A tryptophan sits at the heart of this site on the GreA/GreB family elongation factor from a Flavobacteriales bacterium. Our starting design, a minibinder of 72 residues, lays a helix across it.

Target sequence: METKTKNIIVTENDHKVFKKLIETSYTVDPVEKKSHGKLYEELKTATIVSEKEFPLKVVRLNSLVTIQTTFGRKDNIQLVLPHEGDLSKRKLSIMSPMGSALLGYAEGDKVTWNLPKGEEKIIIEKVINEINAV

Starting binder: MSREEKIEELADLLVEVAKRNGGREEPVRRVLSEIPPNNKSYLEEIAFLLSDELDADPEIKKKVLEIIQKLQ

Structure prediction before any mutation:
């Protein structure tokens, strides 16, 4: 069940990585600035969990995500670090307006995608995470 | 070629691929009508959302990817 009062969920390491990326990023794009600001505020109230406790259906770095948008349903979107972005391989930067909107939310959640003159809702339909137990 | 001209060409290609492949043309037209010519990030996200439509049109996909590369 989607709820707007739910804090995003991240691991401690991911929290540090995302905070650092926002603090060191520079963009002149006002929508990117707004999206980064939103994620920065969400990080302040994030629920921080261990790797073992991280829910398998929550979006994080390297998640494969299926979403529903007004443009249609899209699958096989991988969330990646900014320098790993690659449209031809469906790798979406977590620092993009859409990528930053998805981070820390779960299957079934509705998130806000910022646009120049408004907002759109994205429904997270499926999240696939690998188990990183090494 | 100017950055503005590249963005306009990219927008035209995205509208065409949506139209030709049953995509939802209205969201693309709405975003394009509101974008200053220099807002690459939206065009990239629209192209990302039209990836199935782009896969159906290899010629348009190639042009889209080339333009995005040159905007860097």

The tryptophan is target W113. Binder helix 3 covers it and reaches target M98, K74, L87 and R90, while helix 2 lies against target F71 and K117. Each round makes one or two swaps in the baseline, the best binder so far. All structures and effects described here are model predictions, with no experiment behind them.

## Round 1: P27F and E45R

Binder P27 rests on target F71. Binder E45, in helix 3, lies against target P97, M98 and W113 and hydrogen-bonds to S96, W113 and the M98 backbone. With P27F and E45R together, predicted affinity falls, and both are dropped.

No reliable pose emerges, so there are no new contacts to read. Arginine probably suits a site of hydrogen-bond donors poorly, but the bulky phenylalanine could also be responsible.

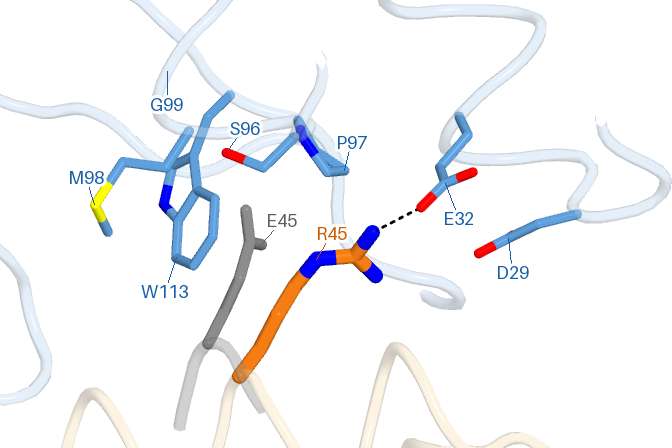
E45R near target S96, M98 and W113, with the old side chain in gray, the new one in orange and target residues in blue. Dashes in these pictures mark polar contacts in a single prediction; the text counts only contacts that most of the models share.

## Round 2: R30E and E34D

In binder helix 2, R30 forms a salt bridge with target E120, and E34 leans on target K117. Swapping in R30E and E34D leaves predicted affinity about level, and the baseline stands.

The salt bridge gives way to a backbone hydrogen bond from binder E30 to target K117, which the short D34 only grazes. Either the old contacts contribute little or the new bond offsets their loss.

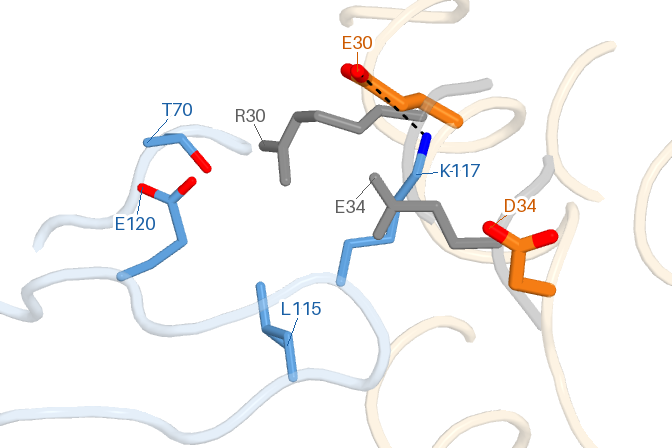
R30E and E34D with target T70, L115, K117 and E120.

## Round 3: L49E

Binder L49, in helix 3, nestles among target T69, F71, M98 and W113, and its backbone hydrogen-bonds to K74. L49E is predicted to destabilize the complex and is discarded.

The binder can no longer be placed with confidence. A likely reason is that a carboxylate pays heavily for leaving water to enter a largely nonpolar pocket.

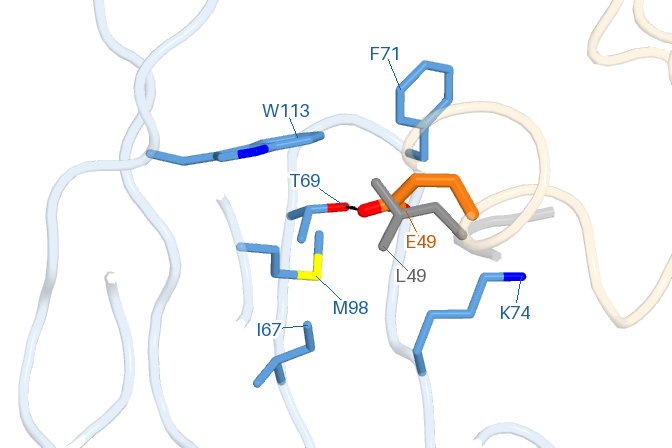
L49E among target T69, F71, M98 and W113.

## Round 4: E45M

E45M replaces the binder glutamate that hydrogen-bonds to target S96, W113 and the M98 backbone. The modelled interface holds steady, and the baseline keeps its glutamate.

Methionine makes none of those bonds but touches target L92, S96, P97, M98 and W113. Nonpolar packing, with no charge to bury, seems to compensate for the lost polar contacts.

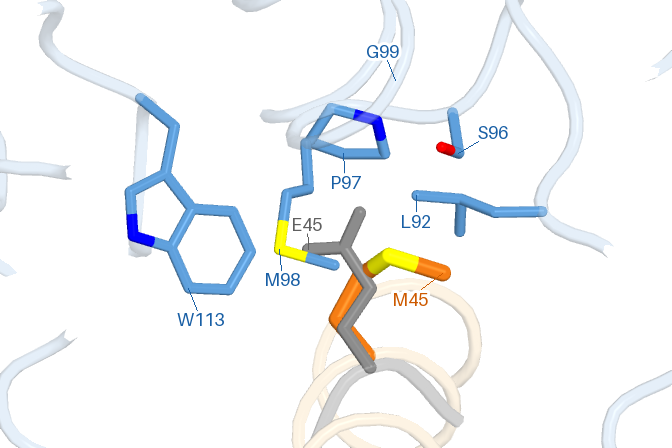
E45M beside target L92, S96, P97, M98 and W113.

## Round 5: Y42L and E45D

Binder Y42, early in helix 3, contacts target V31, L115 and P116 and hydrogen-bonds to the N114 backbone. Y42L comes with E45D, which shortens the acid facing target S96, M98 and W113. Predicted affinity rises, and both swaps enter the baseline.

Binder L42 now meets target W113, L115 and P116, while D45 retains the bonds to W113 and the M98 backbone. Binder S41 also gains contacts with target D29 and P97. Smaller side chains may let this end of the helix settle closer, though this round cannot divide the credit.

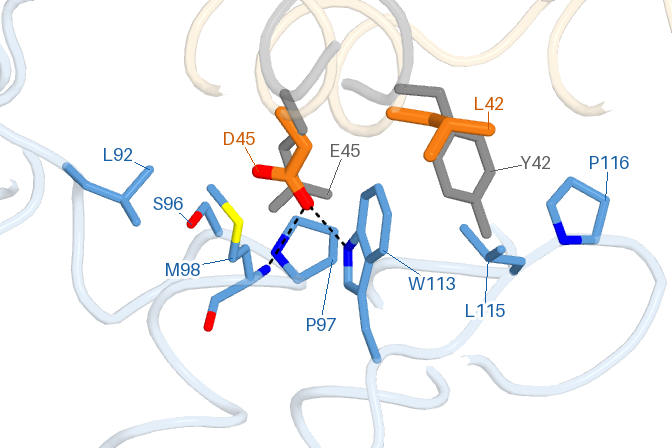
Y42L and E45D with target P97, M98, W113, L115 and P116.

## Round 6: E34P and D52A

Binder E34 touches target K117, and binder D52, in helix 3, forms salt bridges with target K74 and R90. E34P with D52A makes no clear difference to predicted affinity, so neither is kept.

Proline still touches target K117, whereas alanine hardly reaches K74. New contacts from binder R30 to target T70 and from binder P36 to target P116 may balance the missing bridges.

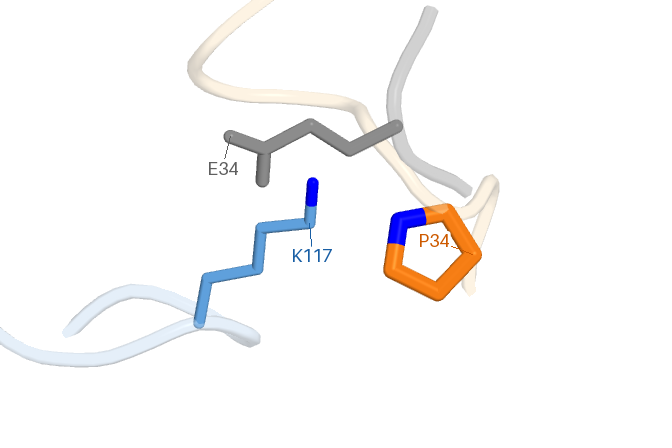
E34P next to target K117.

## Round 7: D55E and I68R

Binder D55, late in helix 3, pairs with target R90, while I68 in binder helix 4 just brushes target L87. After D55E and I68R, the modelled interface is about as good as before, and the baseline stays.

In this pose E55 lacks the salt bridge and only skims target S88, and R68 remains marginal. Both seem to sit at the rim, although opposing effects could be cancelling.

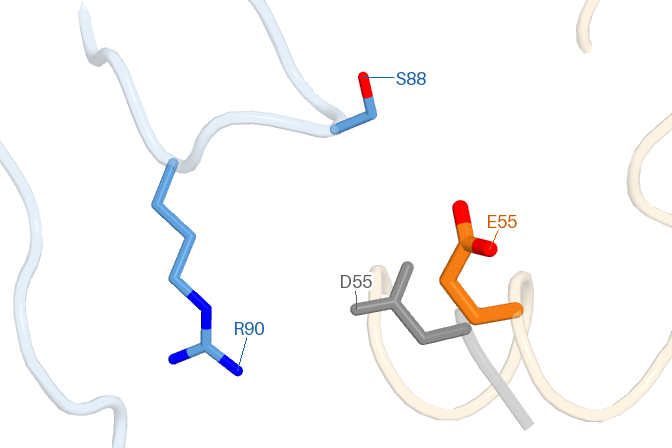
D55E near target S88 and R90.

## Round 8: L65A

L65A trims a leucine in binder helix 4 that rests on target L87. Predicted affinity is essentially unchanged, and the swap is not adopted.

Alanine makes no lasting contact with the target, while binder P36 and L49 pick up target P116 and T69 respectively. The leucine's contact appears dispensable in this baseline.

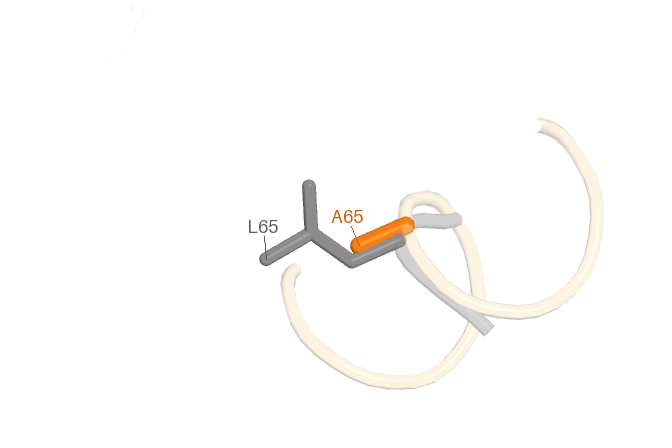
L65A, with the old binder laid onto the new pose and no target residue close enough to draw.

## Round 9: S51I

Binder S51, in helix 3, hydrogen-bonds to target R90, and S51I puts a branched hydrocarbon in its place. The modelled interface improves, making this the baseline.

Isoleucine lies against target L87 and R90, and binder V31 gains contact with target W113. Arginine has a nonpolar stem as well as a charged tip, and covering it along with the nearby leucine is plausibly worth more than the serine's hydrogen bond.

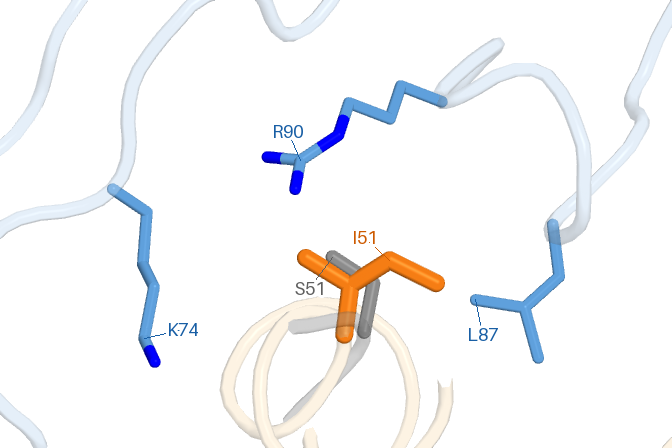
S51I with target K74, L87 and R90.

## Round 10: D55E

D55E is now made alone, lengthening the binder acid that pairs with target R90. The swap is predicted to stabilize the complex and is carried forward.

E55 keeps the salt bridge. Elsewhere, binder E34 gains a hydrogen bond to the target K117 backbone, and binder I46 leaves target W113. Extra reach may suit R90 once binder I51 lies beside it. Round 7 lacked I51 and included I68R, and either difference could explain why it showed no gain.

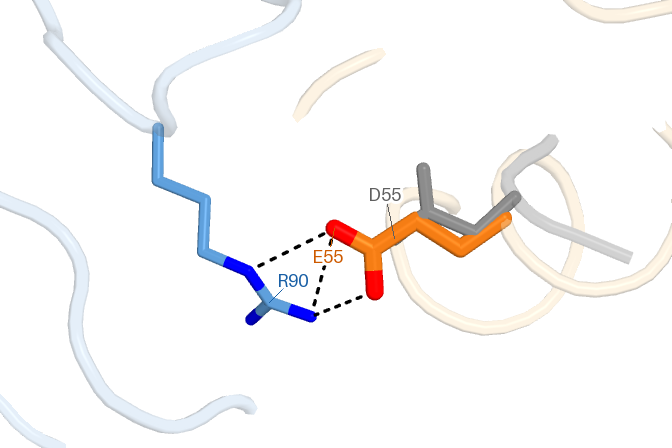
D55E beside target R90.

## Round 11: L49I and I68V

L49I moves the branch point of the binder side chain held among target T69, F71, M98 and W113, and I68V shortens one at the fringe of target L87. Predicted affinity falls sharply, and the pair is rejected.

I49 has the same partners as leucine, and V68 has none. However, binder P27, V31 and L42 lose their contacts with target T70, W113 and V31 respectively. Branching next to the backbone may shift how the helix sits, though I68V could contribute.

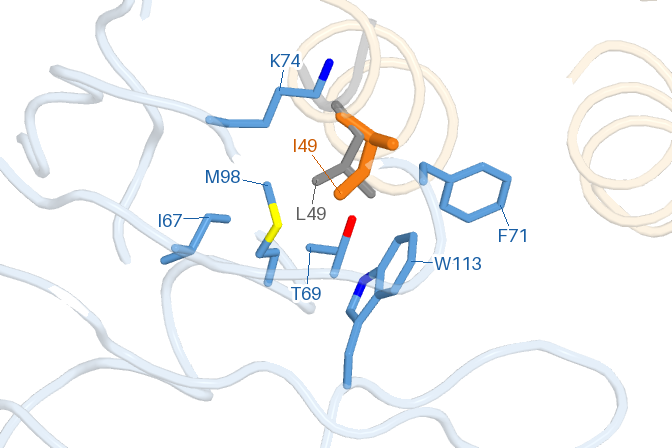
L49I among target I67, T69, F71, M98 and W113.

## Round 12: D45E

Binder D45 currently hydrogen-bonds to target S96, W113 and the M98 backbone, and D45E restores the starting residue. The modelled interface deteriorates, so aspartate stays.

Glutamate makes the same bonds, but binder S41 and L42 lose target P97, and binder V31 loses target W113. The longer acid probably holds its neighbours away from the surface. This single swap isolates a preference for aspartate in the present baseline.

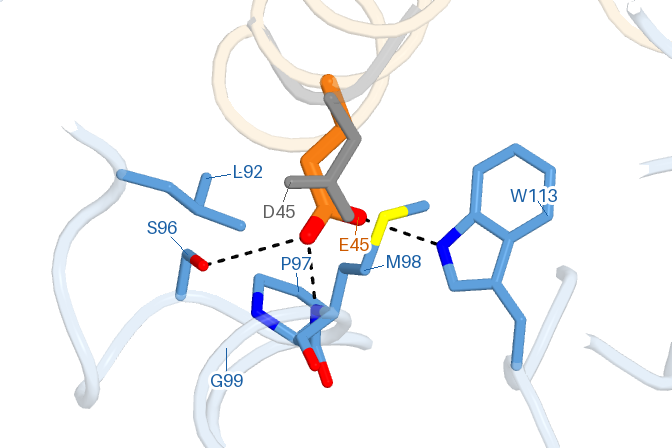
D45E with target S96, P97, M98 and W113.

## Round 13: S41W and L49F

Binder S41, near the start of helix 3, hydrogen-bonds to target D29 and touches E32 and P97, while binder L49 occupies the pocket by target F71 and W113. S41W with L49F is predicted to destabilize the complex severely, and neither is retained.

W41 bonds to target E32 and touches S96 but gives up D29 and P97. F49 keeps the leucine's partners, and binder E34 loses its bond to target K117. Crowding in the pocket, loss of the serine's contacts, or both could be the cause.

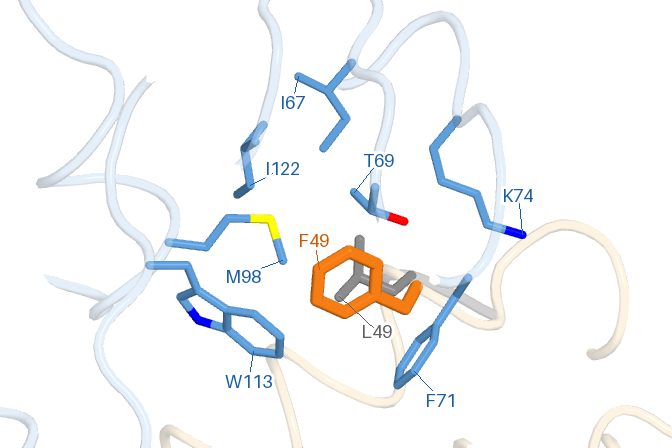
L49F among target I67, F71, M98, W113 and I122.

## Round 14: E53K

E53K reverses the charge of a residue in binder helix 3 that forms a salt bridge with target K74. A large fall in predicted affinity follows, and the baseline is unchanged.

The new lysine finds no stable partner, and binder R24 and P27 lose their packing against target F71 and T70 respectively. Replacing attraction to K74 with repulsion is the likely explanation.

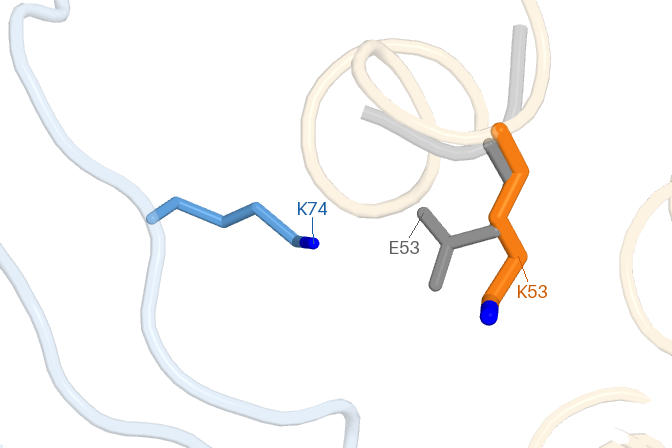
E53K near target K74.

## Round 15: P36L and L65V

Binder P36, in the loop before helix 3, sits against target P116, and binder L65 touches target L87 and S88. With P36L and L65V, the modelled interface deteriorates, and both are set aside.

L36 loses hold of the target, and V65 scarcely reaches it. Binder E34 and N39 also lose their hydrogen bonds to target K117 and D29. Since L65A was tolerated earlier, suspicion falls on losing a proline that may shape the loop, but valine is not tested alone.

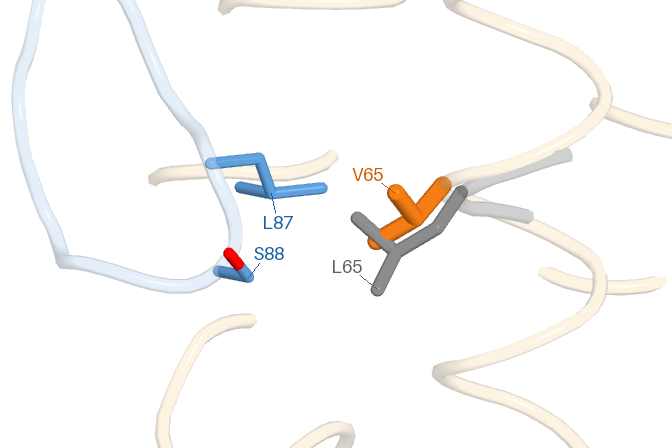
L65V near target L87 and S88.

## Round 16: E34Q and N39S

Binder E34 lies along target P116 and K117, bonding to the latter's backbone, and binder loop residue N39 hydrogen-bonds to target D29. E34Q and N39S raise predicted affinity and join the baseline.

Both bonds survive, and Q34 adds contact with target L115. Binder P36 reaches target P30 and V31, and the binder K40 backbone bonds to target D29, although binder D45 loses its bond to target S96. The pair seems to seat the loop more closely, with each swap's share unknown.

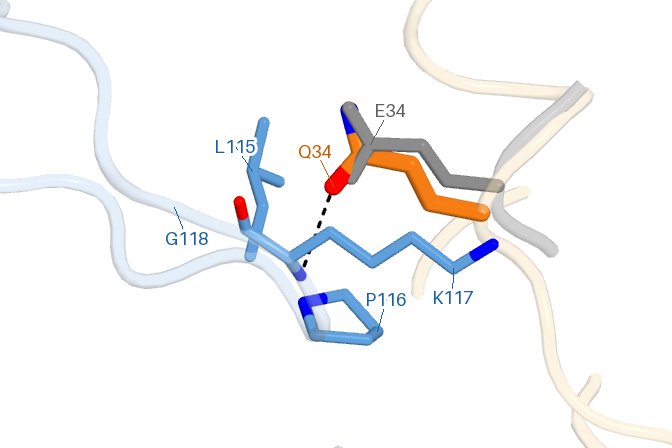
E34Q alongside target L115, P116, K117 and G118.

## Round 17: K19R and F48Y

K19, in binder helix 1, has no regular target partner, whereas F48 in helix 3 lies against target L87, R90, K91 and L92. K19R with F48Y is predicted to stabilize the complex, and both are kept.

Tyrosine preserves the ring's packing and adds hydrogen bonds to the backbone of target L87 and K91. A hydroxyl that satisfies this loop's polar backbone is the likelier source of the gain, though an effect of K19R cannot be excluded.

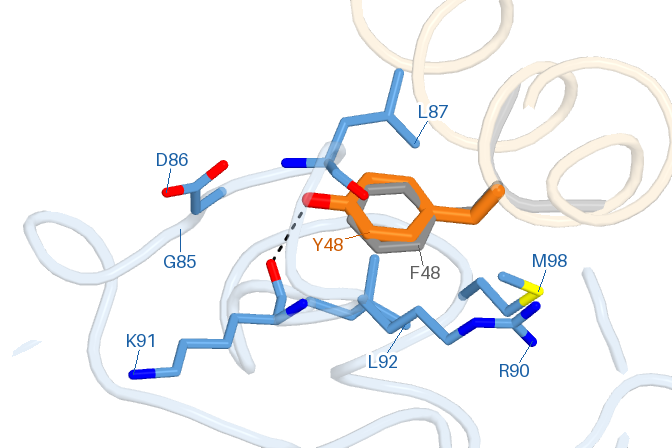
F48Y with target L87, R90, K91 and L92.

## Round 18: D45S and L54I

Binder D45 contacts target P97, M98 and W113, bonding to the last two, while L54 in the same helix only grazes target L87. Under D45S and L54I, the modelled interface deteriorates markedly, and the swaps are dropped.

S45 retains only a touch on target W113, and I54 has no lasting contact. Serine seems to supply neither the bonds of an acid nor the packing of methionine. Isoleucine, less favorable in helices than leucine, may add to the cost.

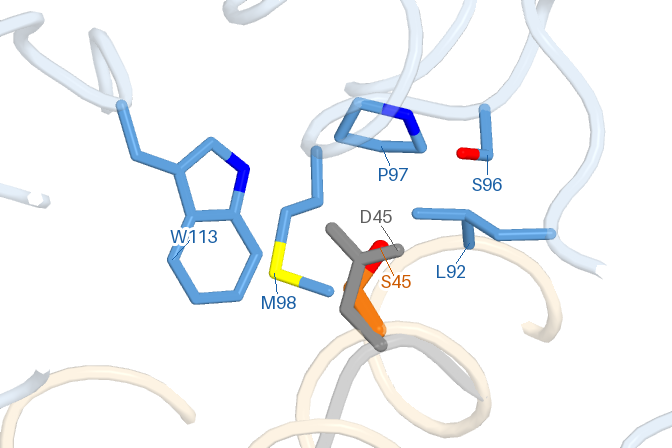
D45S beside target S96, P97, M98 and W113.

## What this target wants

The best design is the baseline from round 17, carrying K19R, E34Q, N39S, Y42L, E45D, F48Y, S51I and D55E. Its predicted affinity is far above that of the start, and its interface is modelled with confidence.

Final binder: MSREEKIEELADLLVEVARRNGGREEPVRRVLSQIPPNSKSLLEDIAYLLIDELEADPEIKKKVLEIIQKLQ

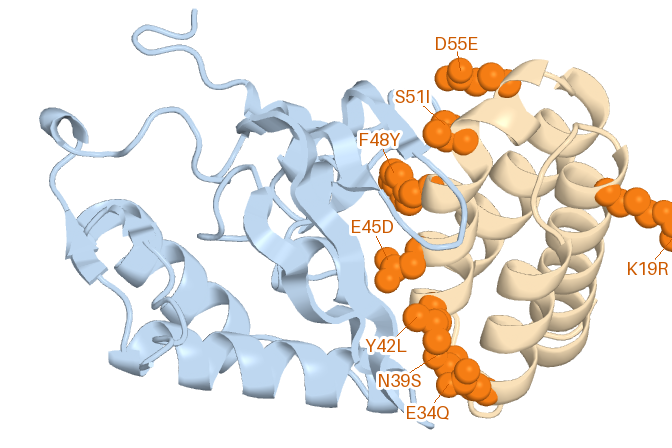
The final complex, with the target in pale blue, the binder in pale orange and side chains that differ from the start as orange spheres.

The predictions favor an interface carried by binder helix 3. At position 49 they favor leucine, set among target T69, F71, M98 and W113. At position 45 they favor aspartate, bonded to target W113 and the M98 backbone, with leucine nearby at 42. Methionine can match glutamate at 45, so charge there appears optional if packing replaces it.

Toward target L87 and R90, the favored binder has tyrosine at 48 to combine packing with backbone hydrogen bonds, nonpolar isoleucine at 51 and glutamate at 55. It also keeps an acid at 53 for target K74. At the other end, binder Q34, P36, S39 and S41 fit the target loops around P116 and D29. Binder positions 30, 52 and 65 look more forgiving, at least in the earlier baselines.

The predictions argue most directly against an acid at binder position 49, a positive charge at 53 and lengthening D45. From paired swaps, and so less certainly, they also disfavor isoleucine or phenylalanine at 49, arginine or serine at 45, bulk at 41 and loss of the proline at 36.